# Reshaping a nanobody against a DUF3471 domain

The surface this nanobody covers is a patch of hydrophobic side chains on beta strands, bordered by polar residues and loops. It belongs to a DUF3471 domain-containing protein from Hyphomicrobiales.

Target: MGRHLLDSKNPLAEPPRERVAITLDPAIYDRYVGVYSLAPEFEIAITREGSSLFAQATGQGRQEIFAENDSQFFLKVVNAQLSFDVGADGRTTGMTLHQNGIDQRAPKVAP

Starting nanobody: QVQLVESGGGLVQPGRSLRLSCAASGYTVSSYLFAWYRQAPGKQRELVASILGDWPPLYADSVKGRFTISRDNGKNTVYLQMNSLKPEDTAVYYCNVGTEDYWGQGTQVTVSS

The two are predicted to dock like this:
Amino acid sequence: MGRHLLDSKNPLAEPPRERVAITLDPAIYDRYVGVYSLAPEFEIAITREGSSLFAQATGQGRQEIFAENDSQFFLKVVNAQLSFDVGADGRTTGMTLHQNGIDQRAPKVAP
Amino acid sequence: QVQLVESGGGLVQPGRSLRLSCAASGYTVSSYLFAWYRQAPGKQRELVASILGDWPPLYADSVKGRFTISRDNGKNTVYLQMNSLKPEDTAVYYCNVGTEDYWGQGTQVTVSS
Repeated sequence: MGRHLLDSKNPLAEPPRERVAITLDPAIYDRYVGVYSLAPEFEIAITREGSSLFAQATGQGRQEIFAENDSQFFLKVVNAQLSFDVGADGRTTGMTLHQNGIDQRAPKVAP
Repeated sequence: QVQLVESGGGLVQPGRSLRLSCAASGYTVSSYLFAWYRQAPGKQRELVASILGDWPPLYADSVKGRFTISRDNGKNTVYLQMNSLKPEDTAVYYCNVGTEDYWGQGTQVTVSS
């Protein structure tokens, strides 16, 4: 077993590629609006404003989130991703926080 | 197996400092929601501070500016640095992994002349 290094032999190389945002139909964003509970006193509220979607954790400022695909989003100010869990009826049942190789489920607790 | 072990409590005079430690196993302190709660006699347990990865820490209003939550990923330990302690800070302090409802045994902090 060995570790692989990213292109360490390319000085002054282009910056590492960042995640690439796509634009979704705002109606898709509305499906994810709601409040998701990671713990009783730590919730993440998802809101839409125009063509932008935002996440706000309890007691913190609102942060824009950016779509990678229809149901997976990333933040730029925190190295974390959010994916939304859609049930068979098309309704969102929860959100999963992806951070540092660990996934933590937050059920939807309010529209 | 999850285990949370608090330490660092004690009896101190008002205005002094203590540092609480929560040594964790089963959940990495760098990734999971860790929190300090406290419970004084006759009162409900209340959140003191929480830390979730790289997200900004959360503090109760009563401790902002005096308490600091932090972590050491190498030791898998969460800390609560408590400065300018007041008699009102007297309580049993508990470590918690919020998403999993796991709690430590608690450590007593007593601030008294």

All structures and outcomes here are computed, and none is measured. Numbering runs sequentially along each chain, not by an antibody scheme. Each step changes the binder's parent sequence, the best design so far, and is carried forward only if it beats that parent.

## 1. L33F+S50D+L58V

Binder L33 rests on target F42, binder S50 grazes it, and binder L58 lies against target T58. What does L33F+S50D+L58V do?

It brings a large predicted loss, with no reliable placement on the target. A buried charge or crowding near target F42 could be responsible, but the changes cannot be separated.

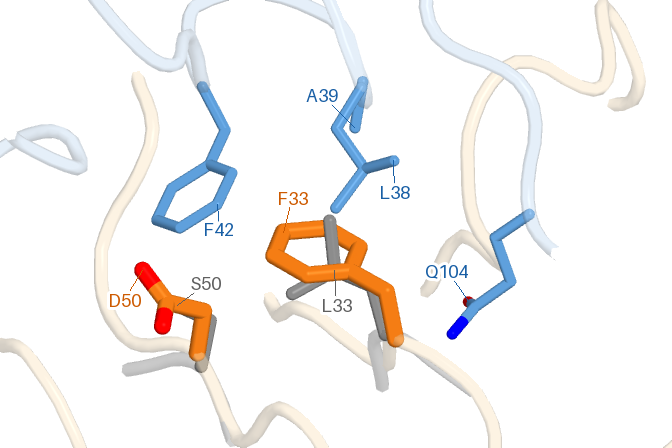
L33F and S50D near target L38, A39 and F42, with old side chains gray, new ones orange and target residues blue. Only one of the repeated predictions is pictured each time, with dashes for its possible hydrogen bonds; the discussion ignores those that don't recur across predictions.

## 2. S30A+L52T

Binder S30 hydrogen-bonds through its backbone to target N100, while binder L52 sits against target L38, F42 and L97. How does S30A+L52T fare?

The pair comes out far behind in the prediction, and its position is uncertain. Small, polar threonine plausibly covers that hydrophobic patch poorly.

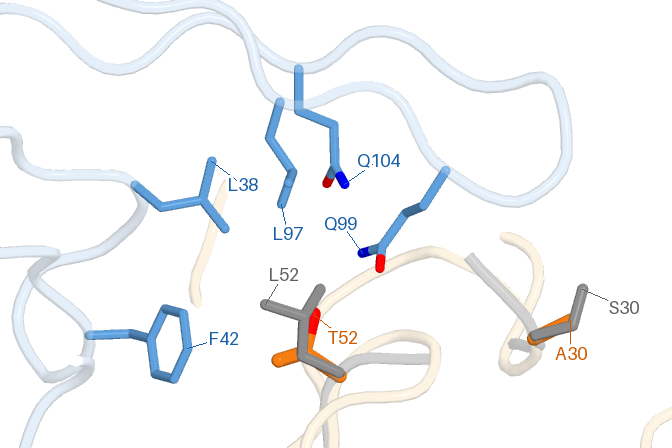
L52T and S30A, with target L38, F42 and L97.

## 3. Y32E+G53R+T99V

Binder Y32 leans on target I102 and Q104, binder G53 brushes target Q99, and binder T99 touches target L38. What follows from Y32E+G53R+T99V?

A large predicted loss follows, without a dependable complex. Glutamate gives up a broad ring surface, and arginine may not fit where glycine was.

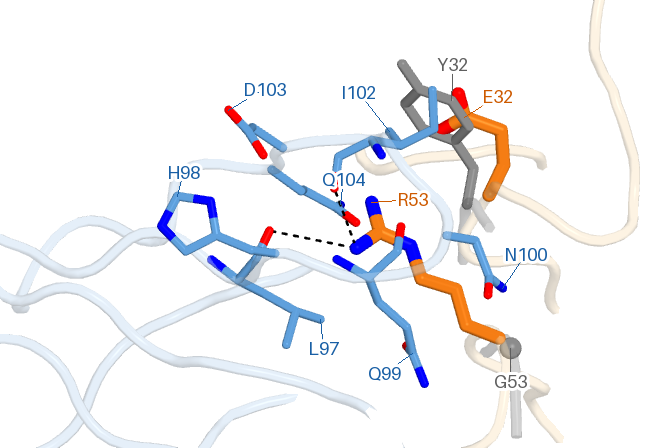
G53R and Y32E, with target Q99, I102 and Q104.

## 4. S31Q+W55T

Binder S31 touches target I102 and makes backbone hydrogen bonds to target Q99 and Q104. Binder W55 covers target A57, L75 and V78 and hydrogen-bonds to target Q99. Where does S31Q+W55T land?

It lands far behind in the prediction, with no clear binding arrangement. Threonine probably cannot fill the tryptophan's space, though the glutamine may contribute too.

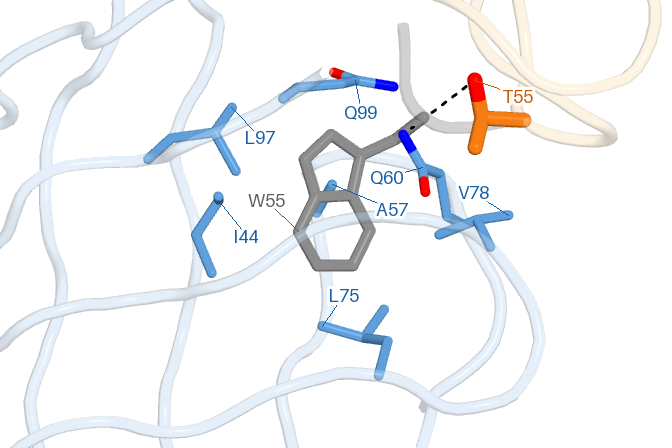
W55T, with target A57, L75, V78 and Q99.

## 5. S30T+L52I+T99P

Binder S30 bonds to target N100, binder L52 meets target L38, F42 and L97, and binder T99 also meets target L38. What comes of S30T+L52I+T99P?

The predicted loss is large, and the docking is unresolved. Isoleucine is hydrophobic but branches closer to the backbone than leucine, and proline restricts CDR3. Either might spoil the fit.

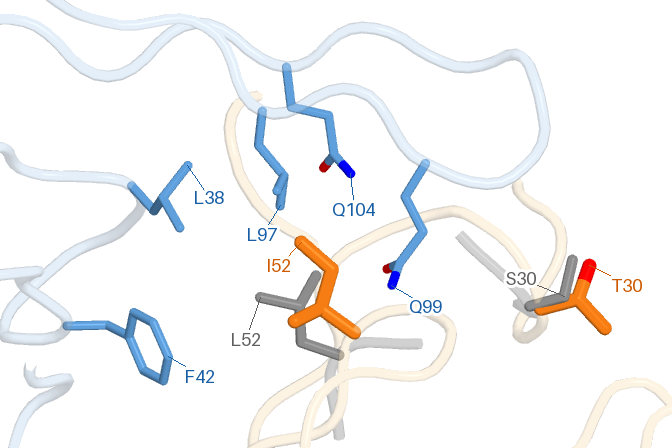
L52I and S30T, with target L38, F42 and L97.

## 6. S31T+L33W+G98D

Binder S31 contacts target Q99, I102 and Q104, and binder L33 contacts target F42. Binder G98 skims target L38, A39 and P40. How does S31T+L33W+G98D compare?

It falls far behind in the prediction, which offers no trustworthy placement. Tryptophan may be too bulky, and aspartate puts a charge beside nonpolar groups.

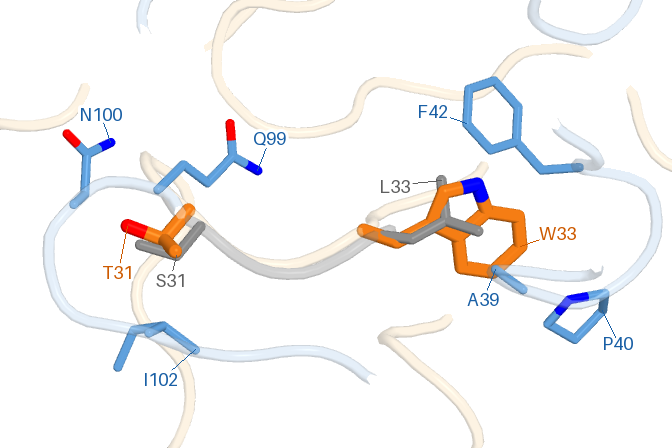
S31T and L33W, with target F42, Q99 and I102.

## 7. S30V+S31T

The backbones of binder S30 and S31 hydrogen-bond to target N100, Q99 and Q104. What happens with S30V+S31T?

The result is a predicted loss. Binder V30 loses the bond to target N100. Binder T31 forms its own bond to that residue and keeps the one to target Q99, but not the one to Q104. Adjacent branched side chains may keep the backbone from seating well.

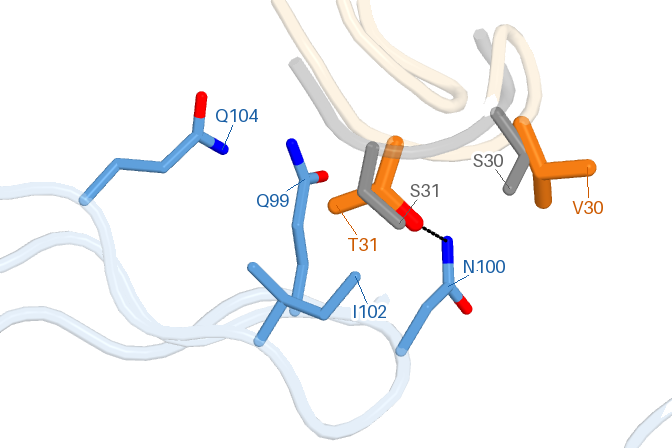
S31T and S30V, with target Q99, N100, I102 and Q104.

## 8. T28P+Y32A

Binder T28 only just reaches target I102, while binder Y32 lies against target I102 and Q104. What is the effect of T28P+Y32A?

This design comes out behind in the prediction, and its placement is doubtful. Losing the ring is a plausible cause, as in step 3, but proline could also distort CDR1.

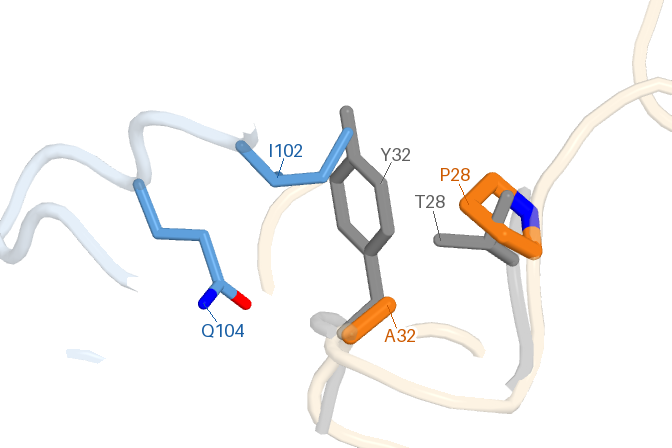
Y32A and T28P, with target I102 and Q104.

## 9. S30D+L52Y

Binder S30 has its backbone bond to target N100, and binder L52 covers target L38, F42 and L97. What does S30D+L52Y do?

It gives a predicted gain and becomes the parent sequence. Binder D30 keeps the backbone bond. Binder Y52 retains leucine's partners, reaches target Q99 and hydrogen-bonds to target Q104, although binder S31 loses its bond there. Binder L33 now also meets target E41, and binder W55 meets target F42. The ring probably fills the patch better, but aspartate may share the credit.

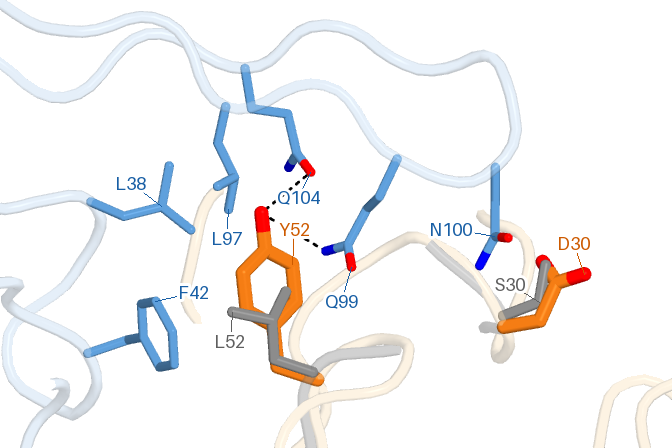
L52Y and S30D, with target L38, F42, L97, N100 and Q104.

## 10. W55F+G98Y+T99Y

Binder W55 now nestles among target F42, I44, A57, L75, V78 and A80. Binder G98 grazes target A39 and E41, and binder T99 touches target L38. How does W55F+G98Y+T99Y fare?

The predicted loss is large, with no convincing complex. Phenylalanine is smaller than tryptophan and lacks its hydrogen-bond donor, while the tyrosines may crowd CDR3.

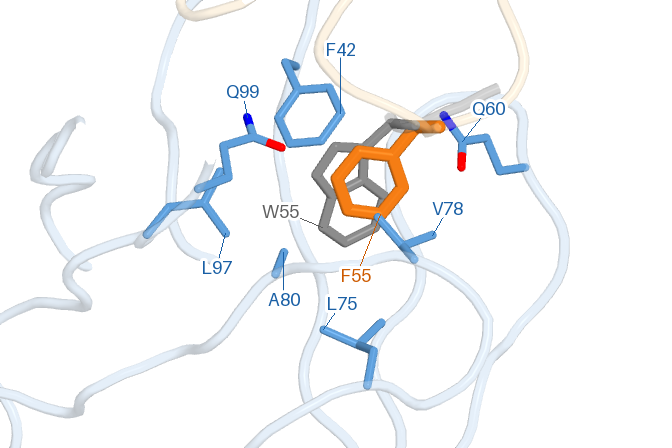
W55F near target F42, L75 and V78, with the variant laid onto the earlier design's pose.

## 11. S31A+G98M+T99N

In the parent sequence, binder S31 touches target I102, binder G98 brushes target A39 and E41, and binder T99 meets target L38. Where does S31A+G98M+T99N land?

It comes out ahead in the prediction, and all three changes are carried forward. Binder A31 still touches target I102. Binder M98 takes over the contact with target L38, while binder N99 lies against target P40 and E41. This arrangement seems to pair a flexible hydrophobic chain with the strand and a polar one with the loop, though no change is tested alone.

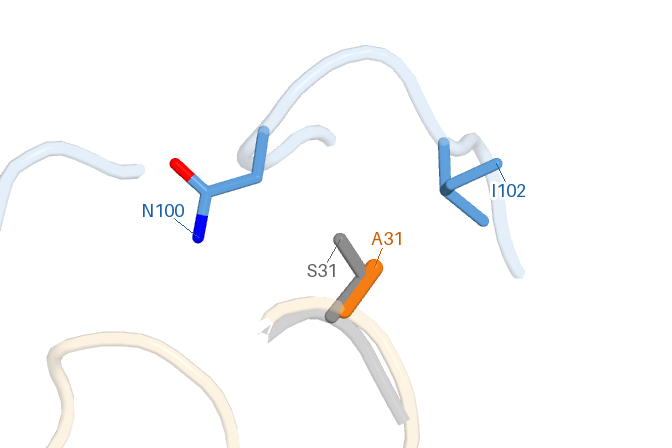
S31A, with target N100 and I102.

## 12. L33I+L58S

Binder L33 contacts target E41 and F42, and binder L58 lies along target T58 and G59. What follows from L33I+L58S?

The design drops far behind in the prediction. Binder I33 keeps target F42 but loses E41. Binder S58 hydrogen-bonds to target Q60 and the backbone of target T58, and binder M98 gains target A39. However, binder Y52 loses contact with target Q99, and binder W55 with target F42 and A80. The new polar bonds apparently cannot offset looser central packing.

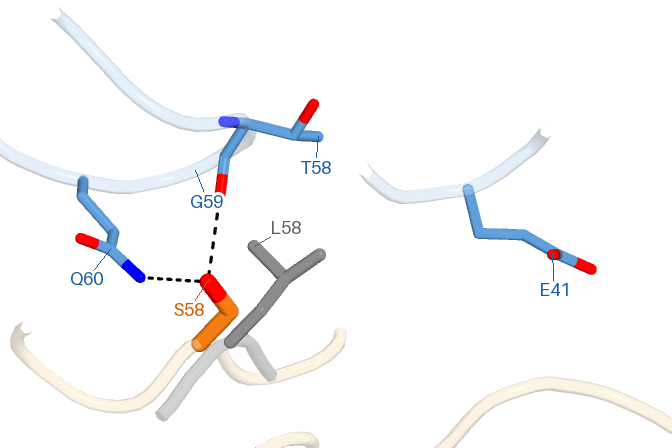
L58S, with target T58, G59 and Q60.

## 13. L58R+N99T

Binder L58 rests on target T58 and G59, and binder N99 on target P40 and E41. How does L58R+N99T compare?

It produces a large predicted loss and no dependable placement. Threonine served at binder position 99 in earlier parents, so it may clash with the newer M98, or arginine may fit poorly in this setting. The contacts do not decide.

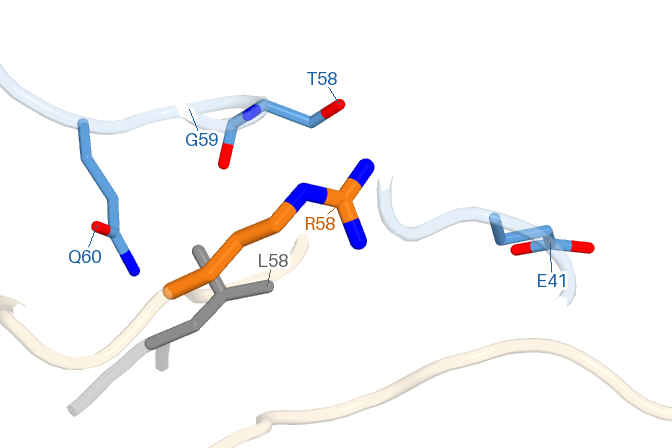
L58R, with target T58, G59 and Q60.

## 14. Y52A+G53N

Binder Y52 spans target L38, F42, L97, Q99 and Q104, hydrogen-bonding to the last. Binder G53 skims target Q99 and N100. What comes of Y52A+G53N?

The pair finishes far behind in the prediction, its position unresolved. Alanine probably leaves a cavity over the hydrophobic patch, and asparagine may hinder the turn that glycine allows.

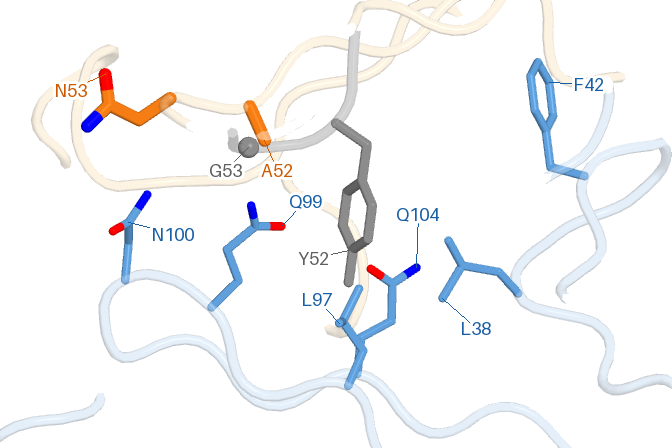
Y52A and G53N, with target L38, F42, L97 and Q99.

## 15. Y52F+L58R

Binder Y52 covers the patch around target F42 and hydrogen-bonds to target Q104, while binder L58 touches target T58 and G59. What does Y52F+L58R do?

A predicted gain makes this the parent sequence. The binder shifts, with F52 against target L38, F42 and L97, and R58 against target G59. Binder A31 gains backbone bonds to target Q99 and Q104, and binder M98 reaches target A39. Binder Y37 loses a bond to target E41, and binder W55 leaves target F42 and I44.

Removing the hydroxyl may free target Q104 for the CDR1 backbone. Arginine is evidently tolerated here, so it alone is unlikely to explain step 13.

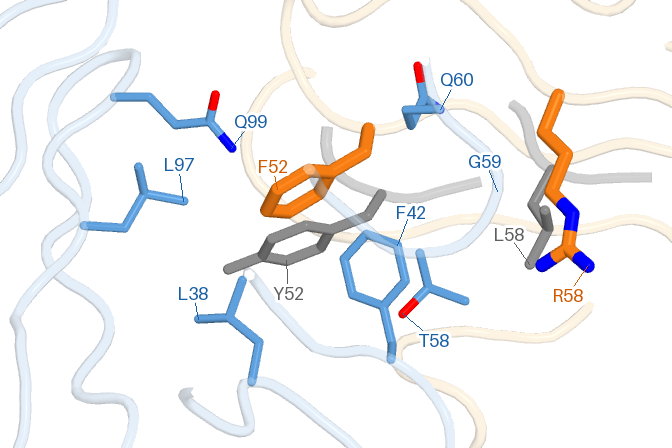
Y52F and L58R, with target L38, F42, G59 and L97.

## 16. T28V+L33Y+N99D

Binder T28 grazes target I102, binder L33 rests on target F42, and binder N99 lies against target P40, hydrogen-bonding to its backbone. How does T28V+L33Y+N99D fare?

It suffers a large predicted loss, with no reliable docking. Aspartate lacks asparagine's side-chain hydrogen-bond donor and brings negative charge near target E41. Tyrosine may also fit leucine's space poorly.

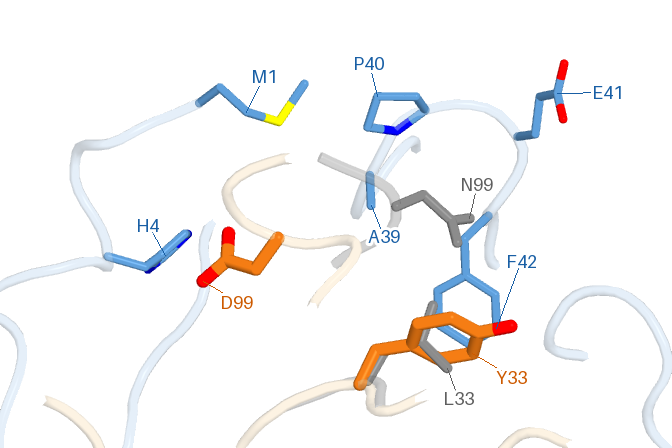
N99D and L33Y near target P40, E41 and F42, with the variant laid onto the earlier design's pose.

## The resulting design and its target

The best design comes from step 15 and carries S30D+S31A+L52F+L58R+G98M+T99N. It shows a large predicted gain over the start, with a confidently modelled interface.

Final nanobody: QVQLVESGGGLVQPGRSLRLSCAASGYTVDAYLFAWYRQAPGKQRELVASIFGDWPPRYADSVKGRFTISRDNGKNTVYLQMNSLKPEDTAVYYCNVMNEDYWGQGTQVTVSS

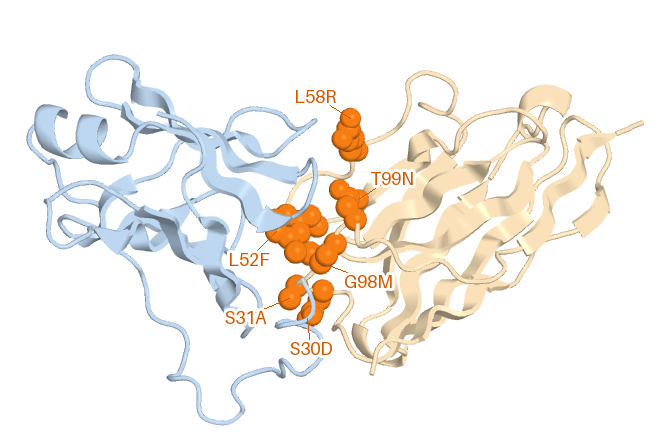
The whole final complex, with the target pale blue, the binder pale orange and side chains that differ from the start as orange spheres.

The predictions favor a hydrophobic center: an aromatic ring at binder position 52 over target L38, F42 and L97, binder L33 against target F42, and binder W55 over target A57, L75 and V78.

Around it, they favor backbone hydrogen bonds from binder D30 and a small residue at 31 to target N100, Q99 and Q104, with binder Y32 against target I102. Binder P56 bonds through its backbone to target Q60, and a long side chain at binder 58 lies along target G59. In CDR3, methionine at 98 and asparagine at 99 suit target A39 and P40.

Designs fall behind in the prediction when they put small or beta-branched residues at binder 52, shrink Y32 or W55, replace L33 or G53, shorten 58, or place aspartate at 98 or 99. Every change comes in combination with others, so these are patterns to avoid rather than verdicts on single residues.